Client: What are we starting from, and how does it sit?

The target is a bacterial CdiA-CT RNase A domain-containing protein from Enterobacterales: MSSTFKNLNVAESVISRAIYYKRANIKSLLGGGNRGGRLTIVYPAGQEIGYGFSRGSTQRISMRSVRIVIELKEYNGKPYYILTAFPTP

The starting design is a 64-residue minibinder: NLSAFNRPTEFTWKGRKLTAMAFYDDDGDPIPGLVEENPDGSEPSEEDLDELKKIREELMKKAQ

Predicted complex (target, then binder):
């Protein structure tokens, strides 16, 4: 199954919202000695943010969630950064 | 210094299209990240994540 965001503005908006949604969890993990670890966020956006296709199908699959992998390592004054993010159903 | 991430920058890695761009925390400060088009729908492997980390580190070094 392939997936893409509708556009980069949508990607920025939904990923930023996902980070905000999980801000307390991120802060708790950082305070708990999990520096250098990875956190996976699955955020239901509540709307279509992307689309994809199953292998061998021409029918569009609506992507309504985003999967984000964060590494809890300090860089440039911030205690974490985003390794990768992509849309999911 | 996030100059490589201030404007979305596309590149190809292992036949995958990635975009380096900035995201914002609740203080409004930019957080660098990679957005991936997922051409086969699979979750990135641990090896993929390690390689993406190296790519991110190279981009941040060039931005300095």
């Amino acid at each position: 199954m392939s997936s893409t965001f509708k556009n980069l503005n949508v990607a920025e908006s939904v990923i930023s919202r996902a980070i905000y949604y999980k801000r307390a969890n991120i802060k708790s993990l950082l305070g708990g000695g999990n520096r250098g670890g990875r956190l996976t966020i699955v955020y239901p956006a509540g709307q279509e943010i992307g689309y994809g296709f199953s292998r061998g199908s021409t029918q569009r699959i609506s992507m309504r969630s985003v999967r984000i992998v964060i590494e809890l390592k300090e860089y440039n004054g911030k205690p974490y950064y985003i390794l990768t993010a992509f849309p999911t159903p | 210094n996030l100059s490589a991430f201030n404007r979305p920058t596309e590149f190809t890695w292992k036949g995958r299209k990635l975009t380096a761009m900035a995201f914002y925390d609740d203080d409004g400060d930019p957080i660098p990240g990679l957005v991936e088009e997922n051409p086969d729908g699979s979750e990135p492997s641990e090896e993929d994540l390690d390689e993406l980390k190296k790519i991110r580190e190279e981009l941040m070094k060039k931005a300095q």

Consultant: All structures and binding effects here are computed and would need confirming by experiment. The binder's third strand pairs with the target's backbone at Ile82 and Ala85. Binder Met21 and Phe23 rest against a target helix, while the binder's own helix crosses the target's sheet near Arg38 and Tyr81.

Client: What happens to binding if we go with Ala22Leu, Leu49Glu and Lys53Asn in the binder?

Consultant: Predicted binding is roughly unchanged. Leu22 still only grazes the target. Glu49 trades packing on target Arg38 and Val69 for a salt bridge to Arg38, which binder Glu46 loses. Asn53 gives up a salt bridge to target Glu71 but hydrogen-bonds to Tyr81. These exchanges may cancel.

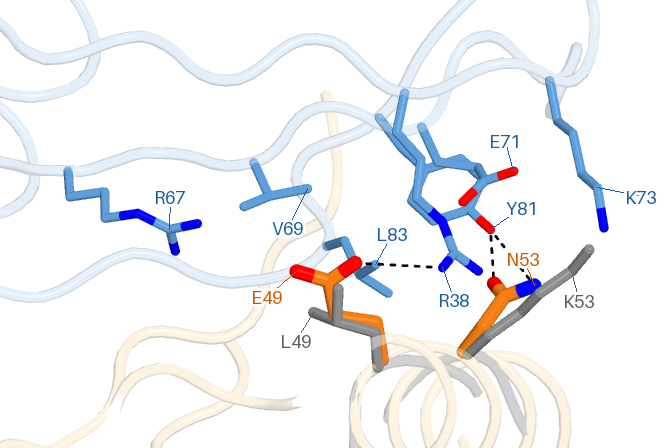
Lys53Asn and Leu49Glu near target Arg38, Glu71 and Tyr81, with old side chains gray, new ones orange and target residues blue. Throughout, dashed lines are the polar contacts of just the one model drawn; only those that persist from model to model count as bonds in the text.

Client: Would Gly41Pro with Met60Leu disrupt binding?

Consultant: Yes, it is predicted to weaken, with no reliable pose. Gly41 makes a backbone hydrogen bond to target Met1, and Met60 lies against target Tyr75. Proline may strain the loop, but either mutation could be responsible.

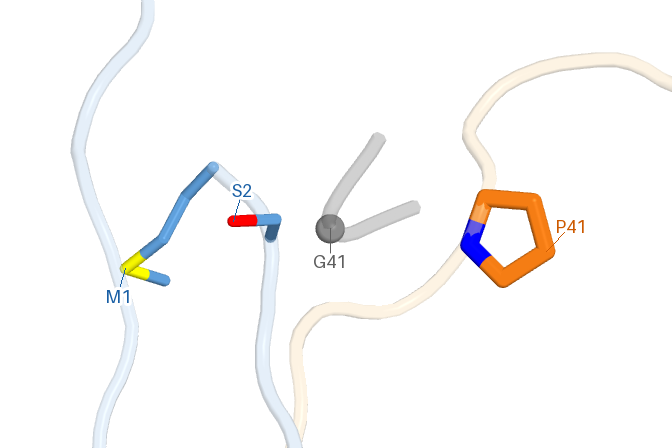
Gly41Pro, overlaid on the earlier pose, near target Met1 and Ser2.

Client: Can you tell me whether Asp27Gly, Leu49Ile and Met60Ala improve or worsen binding?

Consultant: They are expected to worsen it, and the pose is uncertain. Asp27 hardly contacts the target. Isoleucine's branching suits a helix less than leucine does, and alanine offers target Tyr75 little surface, so both are suspects.

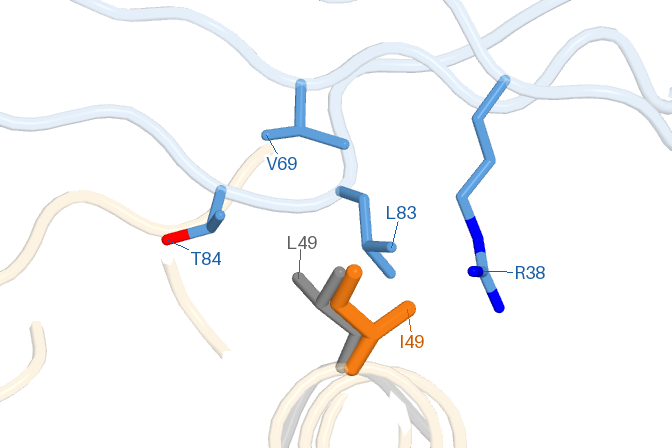
Leu49Ile near target Arg38, Val69 and Leu83.

Client: Would swapping the best design so far for the Pro32Val, Leu49Tyr, Met60Ile mutant improve our hit?

Consultant: No, it's modelled as a lateral change. Tyr49 adds target Leu83 to leucine's contacts, and Ile60 keeps target Tyr75. Val32, however, loses proline's packing on target Tyr81 and its backbone bond to Ile82.

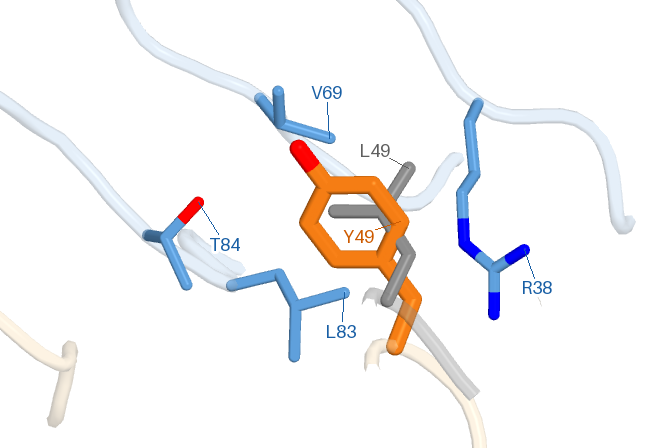
Leu49Tyr near target Arg38, Val69 and Leu83.

Client: What's your best estimate for Phe23Tyr, Asp40Gly and Ser42Asn: stronger, weaker or preserved binding?

Consultant: Preserved, by this estimate. Tyr23 keeps target Ile15 and Ile82 but loses Glu12. Gly40 drops a backbone bond to target Met1, and Asn42 finds no lasting partner. We keep the starting design.

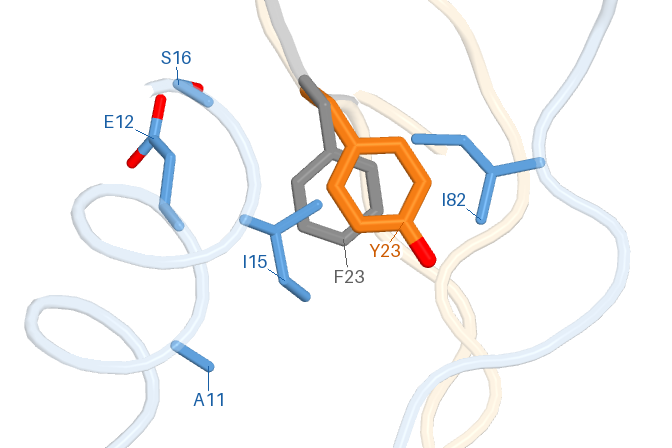
Phe23Tyr near target Glu12, Ile15 and Ile82.

Client: What happens with Asp26Glu, Asp40Phe and Glu46Met?

Consultant: Predicted binding gets weaker, without a trustworthy pose. The original residues contact target Tyr20, Met1 and Arg38, respectively. Methionine cannot form Glu46's salt bridge, which may contribute.

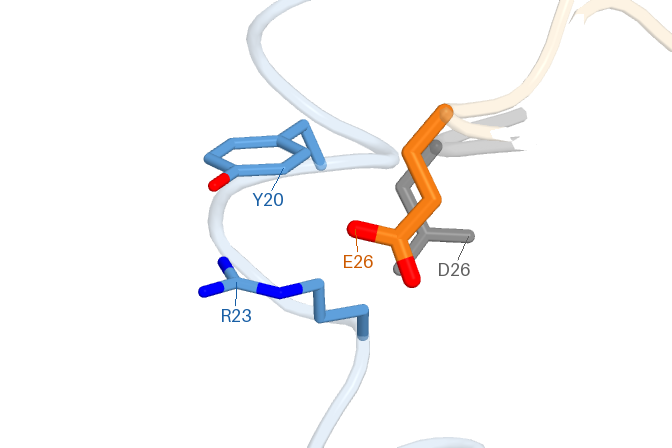
Asp26Glu near target Tyr20 and Arg23.

Client: Would Asp27Pro with Pro32Ser disrupt binding?

Consultant: No, it enhances predicted binding, and both carry forward. Pro27 has no stable target contact. Ser32 keeps the backbone bond to target Ile82 but leaves Tyr81, while binder Ile31 gains target Ile19. The contacts explain little; proline at 27 may stiffen the loop helpfully.

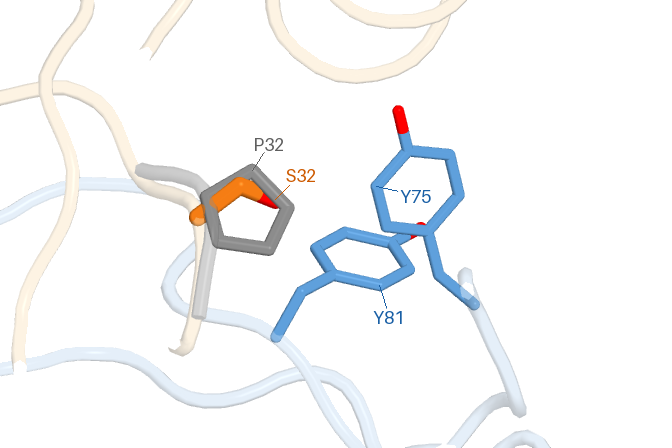
Pro32Ser near target Tyr75 and Tyr81.

Client: Do Ser32Pro, Lys53Arg and Arg56Leu improve or worsen it?

Consultant: They improve predicted binding greatly, giving a new best design so far. Restored Pro32 packs against target Lys78 and Tyr81. Arg53 lacks lysine's salt bridge to target Glu71 but spreads over Glu71, Tyr81 and Leu83, despite positive charges nearby. Leu56 leaves target Tyr75 and keeps Tyr81. Nonpolar cover around that tyrosine may be the shared benefit.

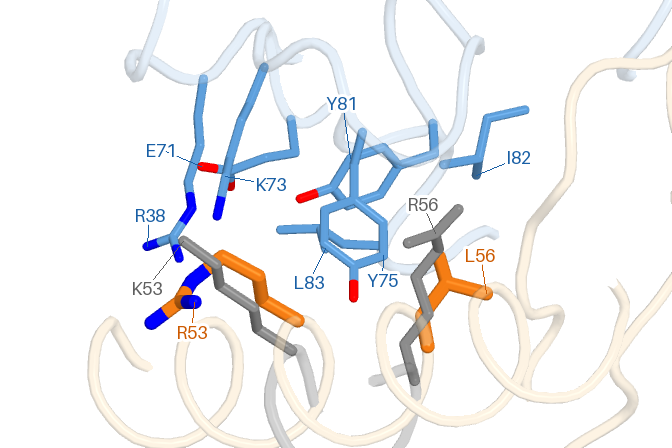
Lys53Arg and Arg56Leu near target Glu71, Tyr81 and Leu83.

Client: Would swapping to the Gly33Pro, Val35Asn, Arg53Tyr mutant improve our hit?

Consultant: No, the prediction is a major setback, with no dependable pose. Pro33 could distort the pairing strand, Asn35 puts a polar group where valine meets target Phe5, and Tyr53 replaces a flexible side chain with a rigid ring. Their effects can't be separated.

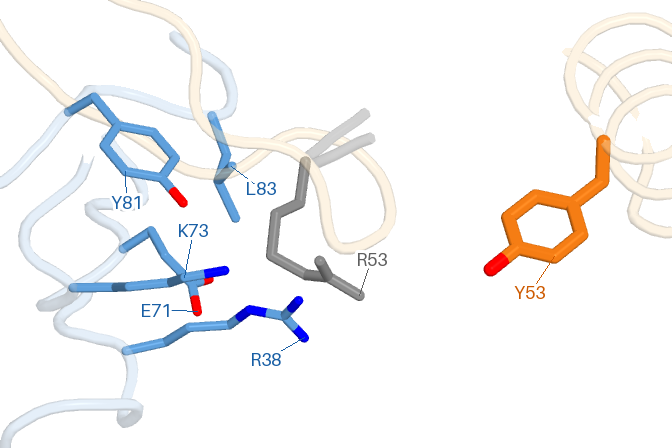
Arg53Tyr, overlaid on the earlier pose, near target Glu71, Tyr81 and Leu83.

Client: Could you estimate whether Leu34Ile, Arg53Lys and Glu57Lys strengthen, weaken or preserve binding?

Consultant: They weaken it, by this estimate. Ile34 keeps the strand's backbone bonds, and Lys53 packs much as arginine does. Lys57 loses glutamate's salt bridge to target Lys73 and hydrogen bond to Tyr81, making that charge reversal the likeliest cause.

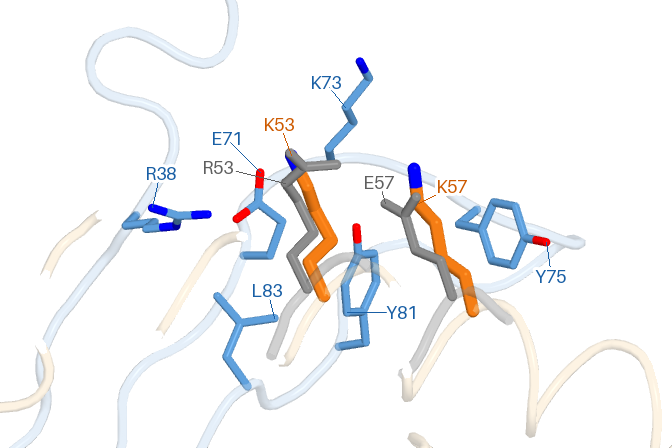
Arg53Lys and Glu57Lys near target Lys73, Tyr75 and Tyr81.

Client: What happens if we go with Asp25Phe, Leu49Val and Glu57Gly?

Consultant: Modelled binding gets much weaker. Phe25 gains target Ser16 but loses aspartate's hydrogen bond to Tyr80. The shorter Val49 keeps target Leu83 but misses Arg38 and Val69. Gly57 forfeits the links to target Lys73 and Tyr81 and may loosen the helix.

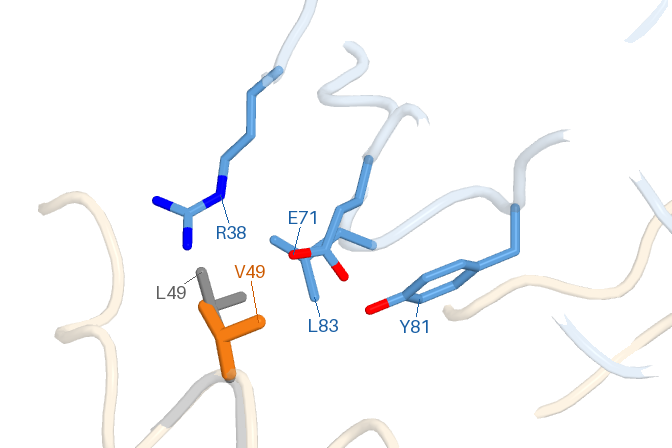
Leu49Val near target Arg38 and Leu83, with the old binder overlaid on the new pose.

Client: Would Tyr24Phe, Pro44Ala and Glu46Asp disrupt binding?

Consultant: No, predicted binding looks undisturbed, and the best design so far stays. Residue 24 bonds to target Ser16 through its backbone, so the hydroxyl seems dispensable. Ala44 loses target Phe86, and Asp46 only brushes Arg38, suggesting that Glu46's salt bridge isn't essential.

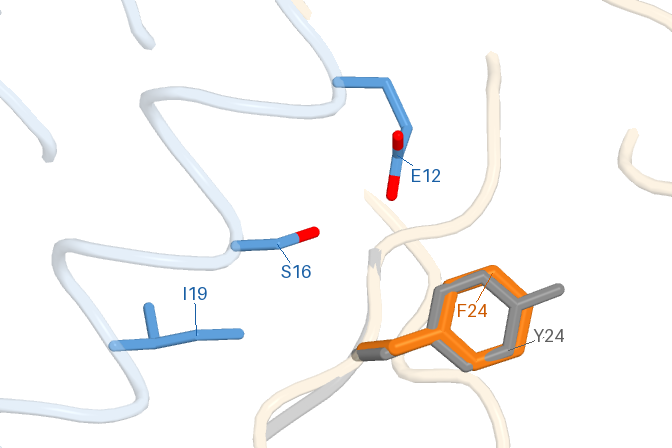
Tyr24Phe near target Glu12, Ser16 and Ile19.

Client: Can you tell me whether Val35Glu with Ser42Pro improves or worsens binding?

Consultant: It worsens sharply in the prediction, and no convincing pose emerges. Glu35 would bring a charge against target Phe5, probably at a high cost. Ser42 merely skims target Phe86, though proline could reshape that loop.

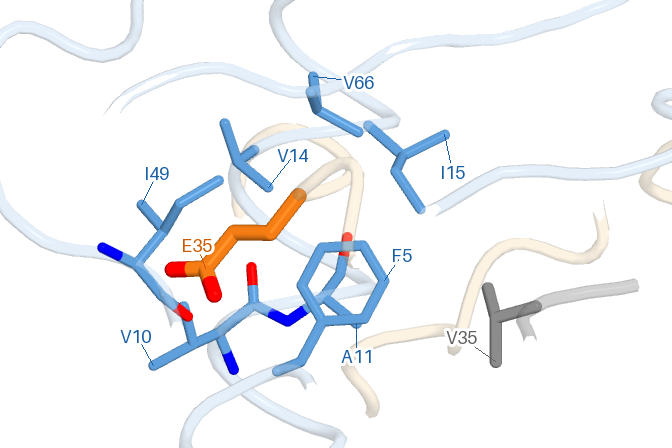
Val35Glu, overlaid on the earlier pose, near target Phe5, Ala11 and Ile15.

Client: Would the Glu46Gln, Leu56Pro mutant improve our hit?

Consultant: No, a large setback is expected. Gln46 turns the salt bridge to target Arg38 into a hydrogen bond. Pro56 still touches target Tyr81 and adds Tyr75, but proline tends to break helices, which may explain why contacts shift elsewhere.

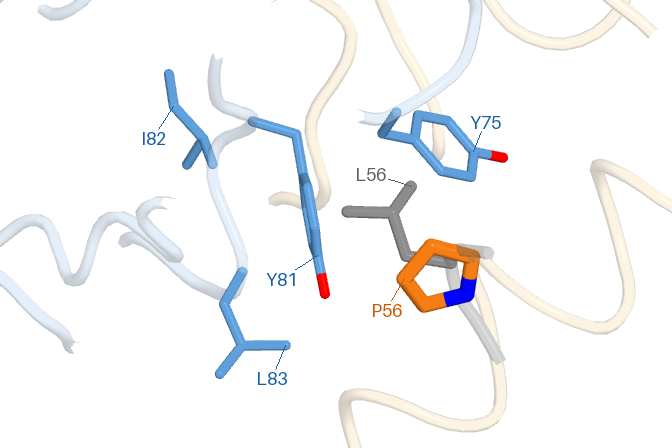
Leu56Pro near target Tyr75 and Tyr81.

Client: What's your estimate for Met21His with Asp25Glu: stronger, weaker or preserved binding?

Consultant: Weaker, by this estimate. His21 keeps target Leu8 and Glu12, adding a hydrogen bond to the latter. Glu25 keeps target Ile19 and Tyr80 and adds Tyr20 and Arg23. These gains don't account for the decline.

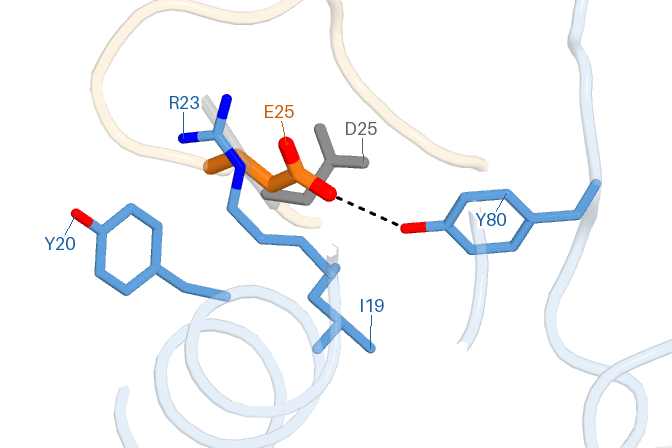
Asp25Glu near target Ile19, Tyr20, Arg23 and Tyr80.

Client: What happens with Glu36Asp, Glu37Asn and Pro39Phe?

Consultant: Predicted binding improves, and all three carry forward. Asp36 loses target Thr84 and Phe86 but keeps its backbone bond to Ala85. Asn37 trades packing on target Thr4 for a backbone hydrogen bond. Phe39 packs against target Phe86 and pairs with Ser3's backbone, which proline, lacking an amide hydrogen, is poorly suited to do. That may help, though no mutant isolates it.

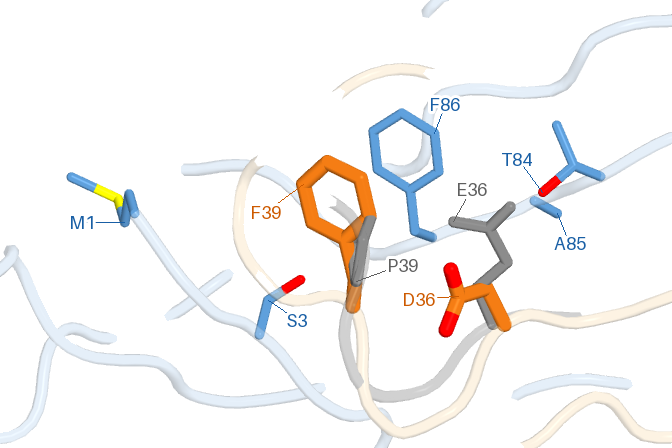
Glu36Asp and Pro39Phe near target Ser3, Ala85 and Phe86.

Client: Would Val35Ser, Asn37Asp and Phe39Pro disrupt binding?

Consultant: Yes, the prediction is weaker binding. Ser35 only grazes target Phe5, Asp37 loses the hydrogen bond to target Thr4, and Pro39 gives up target Ser3 and Phe86. Losing the two nonpolar contacts plausibly matters.

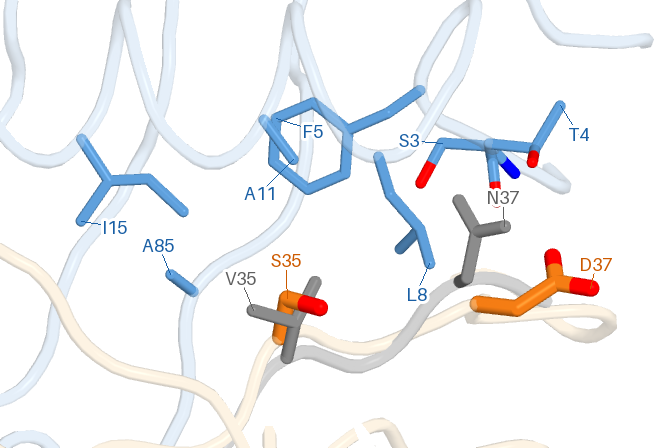
Val35Ser and Asn37Asp near target Thr4, Phe5 and Leu8.

Client: Which design is best overall?

Consultant: The one carrying Asp27Pro, Glu36Asp, Glu37Asn, Pro39Phe, Lys53Arg and Arg56Leu. It is predicted to bind far better than the start, with a confidently modelled interface.

Its sequence is: NLSAFNRPTEFTWKGRKLTAMAFYDDPGDPIPGLVDNNFDGSEPSEEDLDELRKILEELMKKAQ

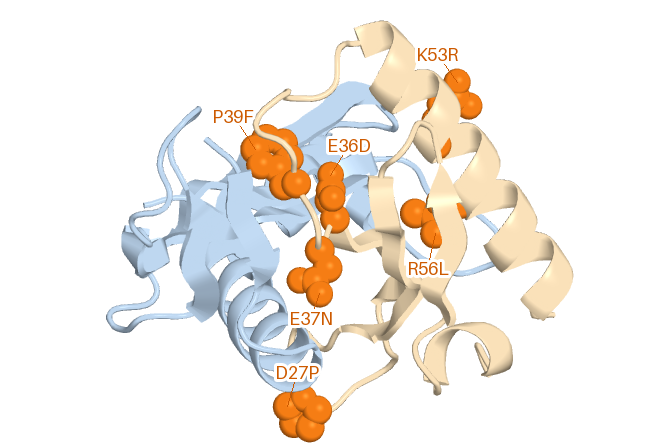
The final complex, with the target pale blue, the binder pale orange and side chains that differ from the start as orange spheres.

Client: What does this target want from a binder?

Consultant: The predictions favor backbone pairing from binder residues 32, 34 and 36 to target Ile82 and Ala85. They favor nonpolar side chains: an aromatic at 23 against target Ile15 and Ile82, Val35 against Phe5, Phe39 against Phe86, and Pro32 and Leu56 around Tyr81. The best design also has Pro27 in its loop, Asp25 bonding to target Tyr80, Arg53 lying across Glu71 and Tyr81, and acids at 46, 50 and 57 facing Arg38 and Lys73.

They disfavor polar residues at 35, losing the acid at 57, isoleucine or valine at 49, and proline at 33, 41 or 56. Since mutations come in groups, each of these preferences is an inference.